# Fitting a nanobody to the strands of CheW

How does a binder grip a surface where greasy side chains, charged groups and bare backbone lie side by side? It has to cover the nonpolar patches without leaving polar atoms buried and unpaired. Our target, the bacterial chemotaxis protein CheW, poses this problem at a site made mostly of strands, and our binder is a nanobody of 115 residues.

Target sequence: MTNSATIASDSTGKNTEIKRAGKYLTFHLGKEEYGVGILKVKEIIGIMEITQVPNMPHYAKGVVNLRGKVIPIIDLRDKFSMAEKEYDTRTCIIVVETKDHGGAAAVIGIVVDEVSEVRHLTEKEIEPPPDFGVSNQNSNVLGMAKQQGKVIILLDIDRVLTAEEMFALTETA

Starting nanobody: QLQLVESGGGLVQAGGSMRLSCAASRNISLYDMGWHRQAPGKQRELVAKIFRGSIEYADSVKGRFTISRDNTKNTVYLQMNSLKVEDTAVYYCAAESLKTGEWYWGQGTQVTVSS

Structure prediction before any mutation:
């Protein structure tokens, strides 16, 4: 369940805050396991031909046509400055709906090495993100989860791209 | 909402094979898809379920039944081999939304295994 224990004070509906507890779709990039909140996910598709678009940031692989809708595709390995990996039959695109700090919504696809499973995480299982310095103020990591001996890096998909990056993708696509 | 339509059931001799299909009315990538069955006078039981590469089978069908899915057709299959009279049941396609936890069921298809 993506809804866990709520704020102590009752509200008129929309004030129930789900901080970090909830359901996460987990996936791999290299040796590391990551999670994105399931409510942000619209669908999961296998890797498909990506049409390159000129003058895109290095992490923007291009666009795909998904049932007539043009969706920009980003590669999380490139975004996180990880080593490049050749796509294979396990490679997936996770289609997500995101918002930035400005509230602009977009549908994008993120390329991952392999989708794993959906896990329910409780607040007890989640720790705050590591503090590695002054640049963490805009961190795209919600927290670190430990469950059954696995460590899962929880991404805030709304912060993976800045407003400027999102604008550049939608202008070119 | 999500609608599920089963097909492929019928009469088959023991030792035979049969393939069931379940067509979904929309994208199923965020659903745990599966097959359940209910024999006369018995409770409905899980037969198999699939989400991505994660597959689970009831012990009674392991090695004989294979669940698979075709994401481009939003269809789930159950290949049933080495059928036994005990496999006689109504087979239901089921989906559980990974986002909401809601369950959706087909109307069922009869499988009858004769000796």
């Amino acid at each position: 369940m993506t809804n866990s224990a709520t704020i102590a004070s009752d509200s008129t509906g929309k004030n129930t805050e789900i901080k970090r507890a909830g359901k996460y779709l987990t996936f791999h990039l290299g040796k590391e396991e990551y999670g994105v909140g399931i409510l942000k996910v619209k669908e999961i598709i296998g890797i498909m031909e990506i049409t390159q678009v000129p003058n895109m940031p290095h992490y923007a692989k291009g666009v795909v046509n998904l049932r007539g809708k043009v969706i920009p595709i980003i590669d999380l390995r490139d975004k996180f400055s990880m080593a490049e990996k050749e796509y294979d039959t396990r490679t997936c695109i996770i289609v997500v709906e995101t918002k930035d700090h400005g509230g602009a919504a977009a549908v994008i696809g993120i390329v991952v090495d392999e989708v794993s499973e959906v896990r329910h995480l409780t607040e007890k299982e989640i720790e705050p993100p590591p503090d590695f310095g002054v640049s963490n103020q805009n961190s795209n990591v919600l927290g670190m989860a430990k469950q059954q001996g696995k460590v899962i890096i929880l991404l805030d998909i709304d912060r993976v791209l800045t407003a400027e990056e999102m604008f550049a993708l939608t202008e070119t696509a | 909402q999500l609608q599920l339509v089963e097909s492929g059931g019928g009469l088959v001799q023991a030792g035979g094979s049969m393939r069931l299909s379940c067509a979904a009315s929309r994208n199923i990538s965020l659903y745990d898809m599966g097959w359940h069955r209910q024999a006369p006078g018995k409770q409905r039981e899980l037969v198999a379920k699939i989400f991505r590469g994660s597959i689970e089978y009831a012990d009674s069908v392991k090695g004989r039944f294979t669940i698979s899915r075709d994401n481009t057709k939003n269809t789930v299959y159950l290949q049933m081999n080495s059928l036994k009279v005990e496999d006689t049941a109504v087979y239901y396609c089921a989906a559980e939304s990974l986002k909401t936890g809601e369950w959706y069921w087909g109307q069922g298809t009869q499988v009858t295994v004769s000796s």

Residues are numbered sequentially along each chain, not by an antibody scheme. All structures and outcomes here come from computation, and none from experiment.

At the start, the nanobody's CDR1 loop lies along target Val41 to Ile44. CDR2 meets target Ile44, Val115, Glu117 and Val118, while CDR3 reaches target Lys23, Ile38, Leu39, Val41 and Val118. Each round mutates the best design so far, called the reference, and is compared with it.

## The loops around target Ile44 and Val118

Does the variant with phenylalanine in place of Ser29 and aspartate in place of Leu98 lose affinity for CheW? Yes, a great deal of predicted affinity is lost. In the reference, binder Ser29 rests against target Ile44 and hydrogen-bonds to its backbone, while binder Leu98 covers target Val118 and bonds to target Lys23 through its own backbone. The variant cannot be placed reliably, so its contacts are unknown. Crowding at 29 and a charge beside a nonpolar patch at 98 are both plausible causes.

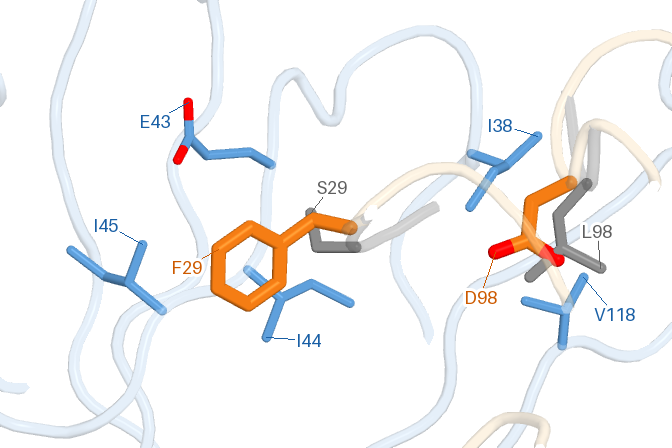
Phenylalanine in place of Ser29 and aspartate in place of Leu98, overlaid on the earlier pose, with old side chains gray, new ones orange, and target residues including Ile38, Ile44 and Val118 blue. Here and below, any dashes link polar atoms that lie close in one sampled model; the discussion ignores those that don't recur across predictions.

Is tyrosine in place of Arg52 likely to hurt the interaction? No, it is predicted to help, and this variant becomes the reference. Both the old and new CDR2 side chains lie against target Ile44 and Val115. Since the partners stay the same, the gain may come from an aromatic ring suiting this nonpolar pair better than a flexible, charged chain does.

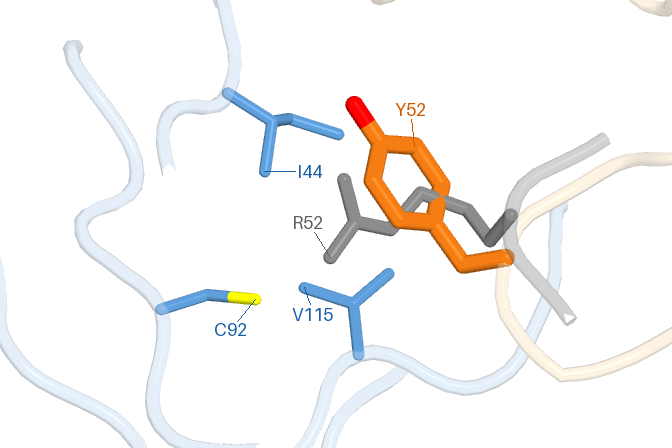
Tyrosine in place of Arg52, beside target Ile44, Cys92 and Val115.

Does glutamine in place of Leu30 hurt or help binding? It hurts predicted binding badly. The leucine, in CDR1, nestles along target Val41, Lys42, Glu43 and Ile44, whereas the glutamine variant finds no dependable position on the target. Glutamine is of similar size, so a likely explanation is that its polar amide makes a poor substitute for branched hydrocarbon here.

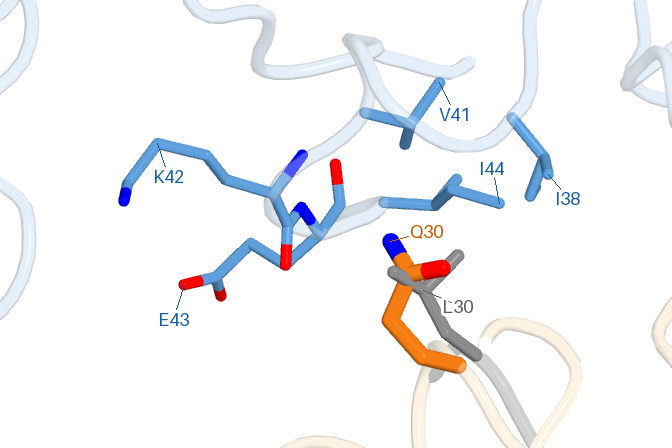
Glutamine in place of Leu30, overlaid on the earlier pose near target Ile38 and Val41 to Ile44.

With alanine in place of Gly53, does the nanobody bind more or less avidly? More avidly, by prediction, and the alanine joins Tyr52 in the reference. The glycine only grazes target Ser116. Alanine brushes target Glu114, Val115 and Ser116, and neighboring binder Tyr52 gains a contact with target Cys92. Because alanine restricts the backbone more than glycine does, it may steady CDR2 against the strand.

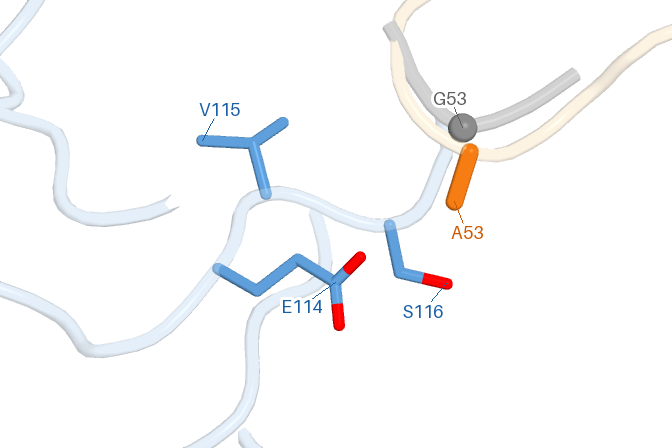
Alanine in place of Gly53, beside target Glu114, Val115 and Ser116.

## CDR2, CDR3 and the surface from Lys23 to Val115

Does the variant with leucine in place of Tyr52 and arginine in place of Gly101 lose affinity? Yes, computed affinity falls sharply. Tyrosine touches target Ile44, Cys92 and Val115, but leucine keeps only Val115. In CDR3, the glycine scarcely meets target Lys23, while arginine presses against it and brings two positive charges together. Lost coverage and repulsion could both contribute, and this round cannot separate them.

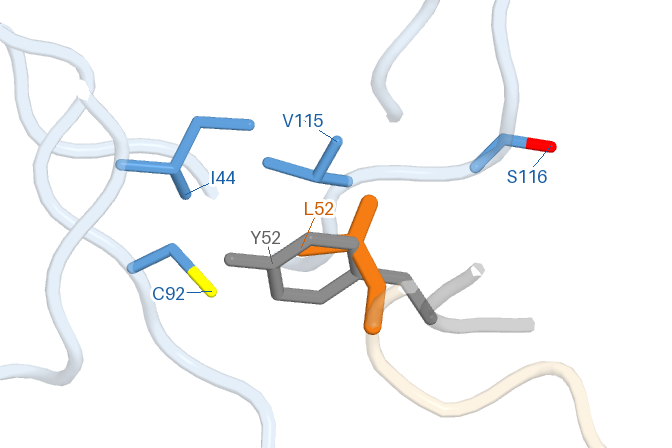
Leucine in place of Tyr52, with target Ile44, Cys92, Val115 and Ser116.

Would you expect leucine in place of Ser54, together with isoleucine in place of Lys99, to hurt the interaction? Yes, the predicted damage is large. Binder Ser54 lightly touches target Ser116 and Glu117. Binder Lys99 lies across the target's helical Ile38 and Leu39 and hydrogen-bonds to the backbone of Val41. No trustworthy arrangement emerges for the variant. An isoleucine side chain cannot supply that bond, though the extra bulk at 54 may also matter.

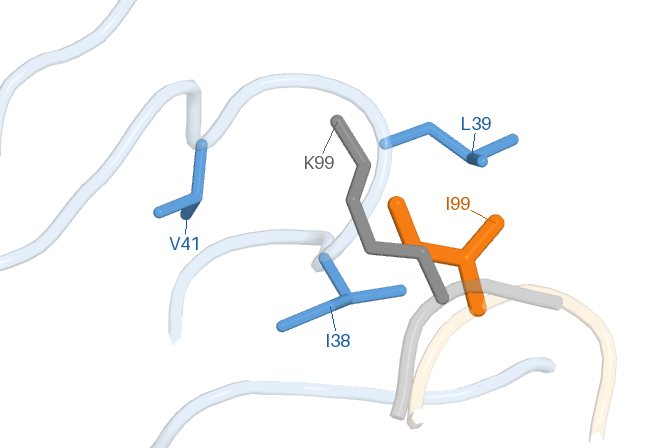
Isoleucine in place of Lys99, with target Ile38, Leu39 and Val41.

Does aspartate in place of Gly101 help binding or hurt it? Neither: predicted binding is about the same, and the reference keeps its glycine. The aspartate turns a glancing contact with target Lys23 into a salt bridge. Pairing charges costs each of them some hydration, which may cancel the attraction here.

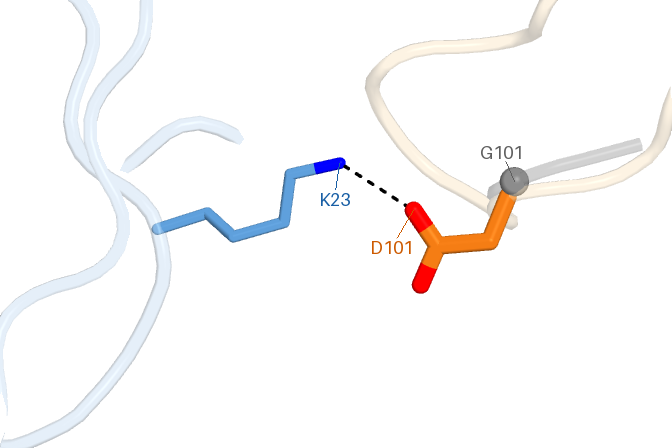
Aspartate in place of Gly101, beside target Lys23.

With leucine in place of Phe51, is CheW held more or less avidly? Far less avidly, according to the model. The CDR2 phenylalanine spans target Leu25, Val115, Glu117 and Val118. Leucine reaches only Val118, and binder Tyr52 also loses touch with target Cys92. This suggests that the patch needs the breadth of the ring as well as its nonpolar character.

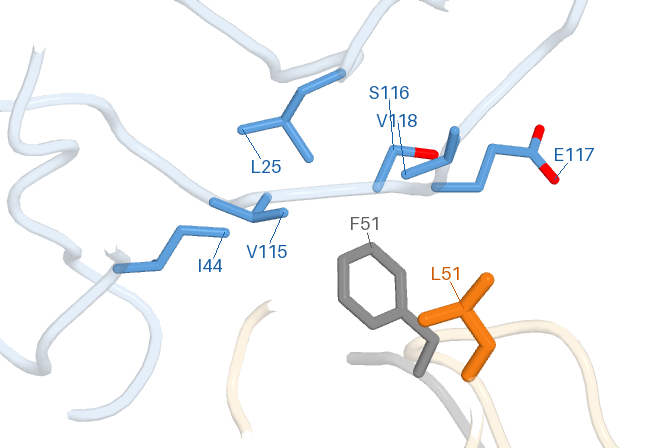
Leucine in place of Phe51, with target residues including Leu25, Val115, Glu117 and Val118.

Is affinity lost with valine in place of Tyr52 and methionine in place of Lys99? Yes, the predicted loss is severe. Valine still meets target Ile44 and Val115 but misses Cys92. Methionine preserves the lysine's contacts with target Ile38 and Leu39 but gives up the hydrogen bond to Val41. Each replacement does only part of the old job, and either could account for the loss.

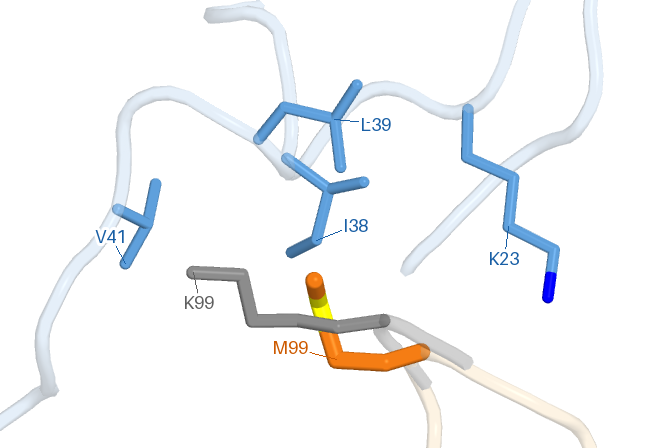
Methionine in place of Lys99, with target Lys23, Ile38, Leu39 and Val41.

Are asparagine in place of Ser29 and threonine in place of Tyr52 likely to harm the interaction? Yes, they are expected to weaken it greatly. In the reference, the serine bonds to the backbone of target Ile44, and the tyrosine covers that residue along with Cys92 and Val115. The variant's placement is too uncertain to give new contacts. Disturbing two partners of Ile44 at once may be the trouble.

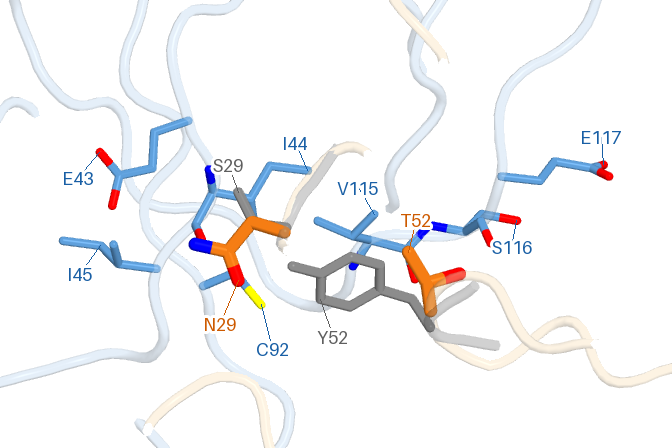
Threonine in place of Tyr52 and asparagine in place of Ser29, overlaid on the earlier pose near target Ile44, Cys92 and Val115.

Do isoleucine in place of Phe51 and valine in place of Lys99 hurt or help? They hurt modelled binding heavily, and no convincing complex results. The mutations remove the ring that covers target Leu25 and Val118 and the amine that reaches the backbone of target Val41. These shorter, branched side chains probably cannot fill those roles, although their shares of the loss are unknown.

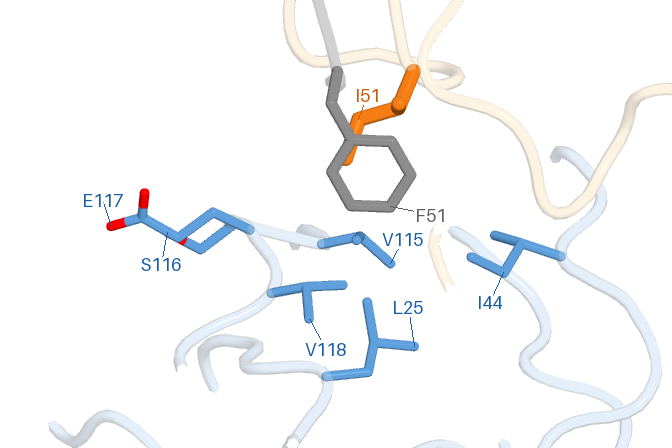
Isoleucine in place of Phe51, with target Leu25, Ile44 and Val115 to Val118.

## CDR1, CDR3 and the stretch from Ile38 to Ile44

With tyrosine in place of Leu30, does the nanobody bind more or less avidly? Much less avidly, the prediction says. Leucine contacts the whole run from target Val41 to Ile44, whereas tyrosine merely skims Lys42. Binder Tyr52 loses its contact with target Cys92 as well. Taken with the glutamine result, this suggests that position 30 needs a side chain that is both nonpolar and moderate in size.

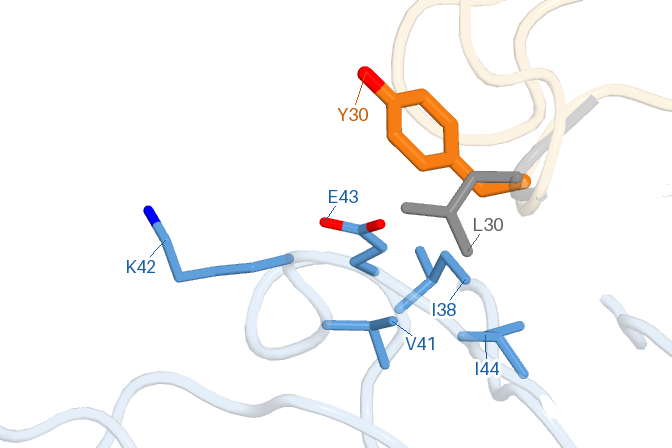
Tyrosine in place of Leu30, with target Ile38 and Val41 to Ile44.

Does the variant with methionine in place of Ser29 lose affinity? Yes, predicted affinity drops steeply. The serine fits against target Ile44 and bonds to its backbone, while the methionine variant has no well-defined docking position. A long side chain without a hydroxyl seems ill suited to such a close polar contact.

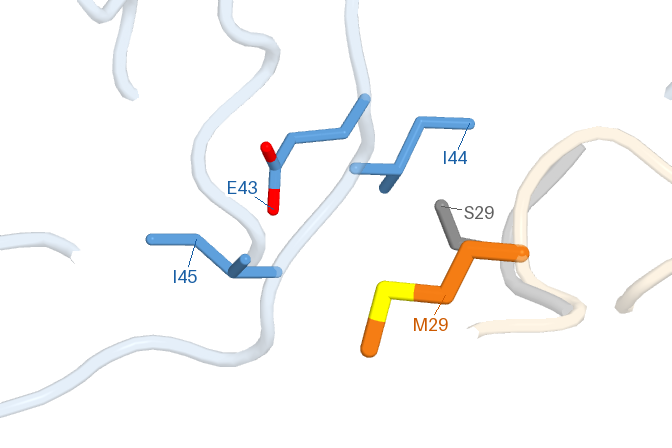
Methionine in place of Ser29, overlaid on the earlier pose beside target Glu43, Ile44 and Ile45.

Can you tell whether aspartate in place of Ser97 and valine in place of Leu98 are likely to hurt the interaction? They are predicted to help, and both CDR3 mutations enter the reference. The serine only brushes target Lys23, and the aspartate has no lasting target contact. Valine keeps the leucine's backbone hydrogen bond to target Lys23 and its contact with Val118, and adds Ile38. Over in CDR2, binder Ala53 now settles against target Glu114 and forms a backbone-to-backbone hydrogen bond with Val115. The loops may be seating better together, but neither mutation can be credited alone.

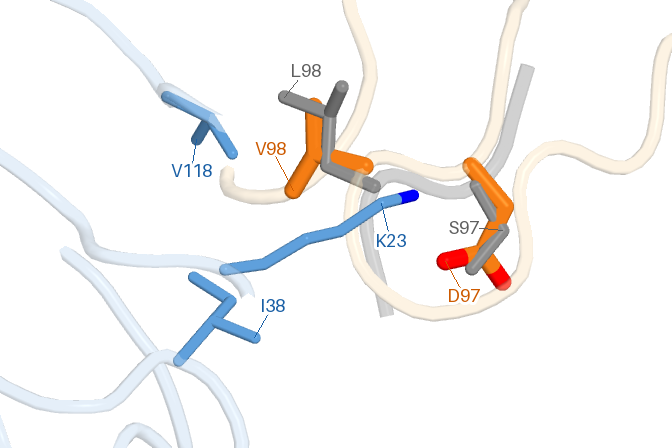
Valine in place of Leu98 and aspartate in place of Ser97, with target Lys23, Ile38 and Val118.

Does tryptophan in place of Lys99 hurt or help binding? It hurts predicted binding, so the lysine stays. Tryptophan retains the contact with target Leu39 but loses both Ile38 and the hydrogen bond to Val41. A broad ring apparently cannot stand in for a slender chain with a polar tip.

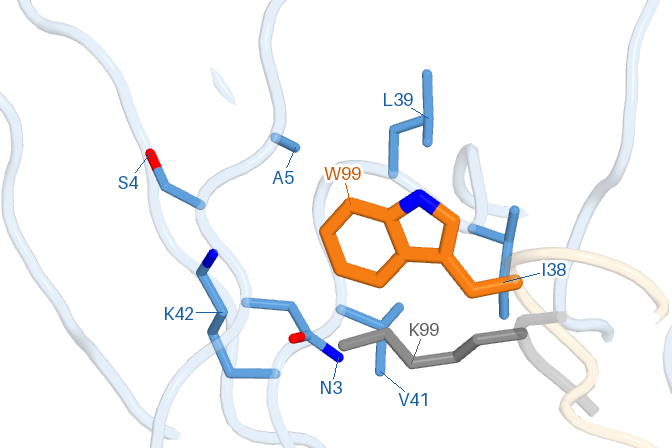
Tryptophan in place of Lys99, with target residues including Ile38, Leu39, Val41 and Lys42.

With asparagine in place of Ser29 as the only mutation, is binding more or less avid? Less avid, as computed, and the serine is kept. Asparagine still bonds to the backbone of target Ile44 but no longer fits snugly against that residue, and binder Leu30 loses its contact with target Lys42. The larger side chain may nudge CDR1 out of position even while the hydrogen bond survives.

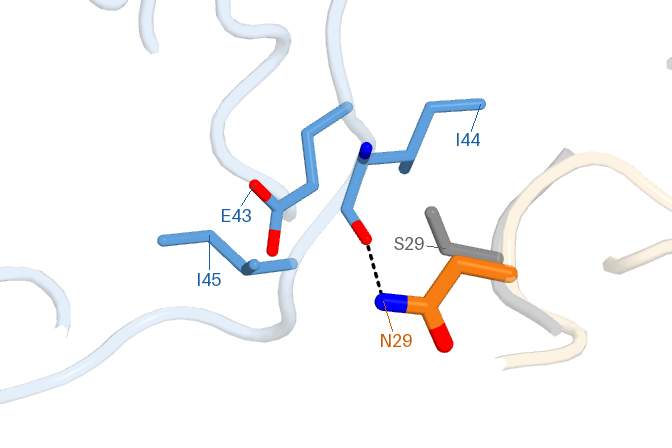
Asparagine in place of Ser29, beside target Glu43, Ile44 and Ile45.

## The whole interface

The best design carries tyrosine in place of Arg52, alanine in place of Gly53, aspartate in place of Ser97 and valine in place of Leu98. Its predicted binding is far better than that of the starting nanobody, and its interface is modelled with confidence.

Final nanobody: QLQLVESGGGLVQAGGSMRLSCAASRNISLYDMGWHRQAPGKQRELVAKIFYASIEYADSVKGRFTISRDNTKNTVYLQMNSLKVEDTAVYYCAAEDVKTGEWYWGQGTQVTVSS

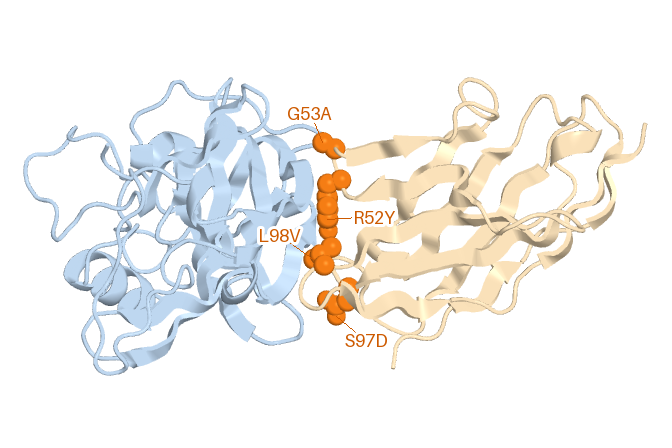
The final complex, with CheW pale blue, the nanobody pale orange and the side chains that differ from the start as orange spheres.

Along target Val41 to Ile44, the predictions favor a close-fitting CDR1. That means a small hydrogen-bonding serine at binder position 29 and a nonpolar leucine at 30, with binder Asn27 bonding to target Glu43. Larger side chains at 29 are disfavored, as are glutamine and tyrosine at 30.

In CDR2 they favor aromatic rings over the nonpolar patches: Phe51 on target Leu25, Glu117 and Val118, and Tyr52 on target Ile44 and Val115. The tyrosine's contact with target Cys92 is absent from the final model, so it appears dispensable. Alanine is preferred to glycine at 53, and binder Ala53 and Ser54 pair their backbones with target Val115 and Ser116. Avoid shrinking the ring at 51 to an aliphatic chain. Smaller residues at 52 also fare poorly, though they appear only alongside other mutations.

In CDR3 the predictions favor a compact nonpolar valine at 98, introduced together with Asp97, against target Ile38 and Val118. At 99 they favor lysine, whose chain covers target Ile38 and Leu39 while its tip reaches the backbone of Val41. A salt bridge from binder position 101 to target Lys23 brings no evident gain, and a positive charge there is suspect. Above all, avoid mutations that give up nonpolar coverage or a hydrogen bond to the target's backbone.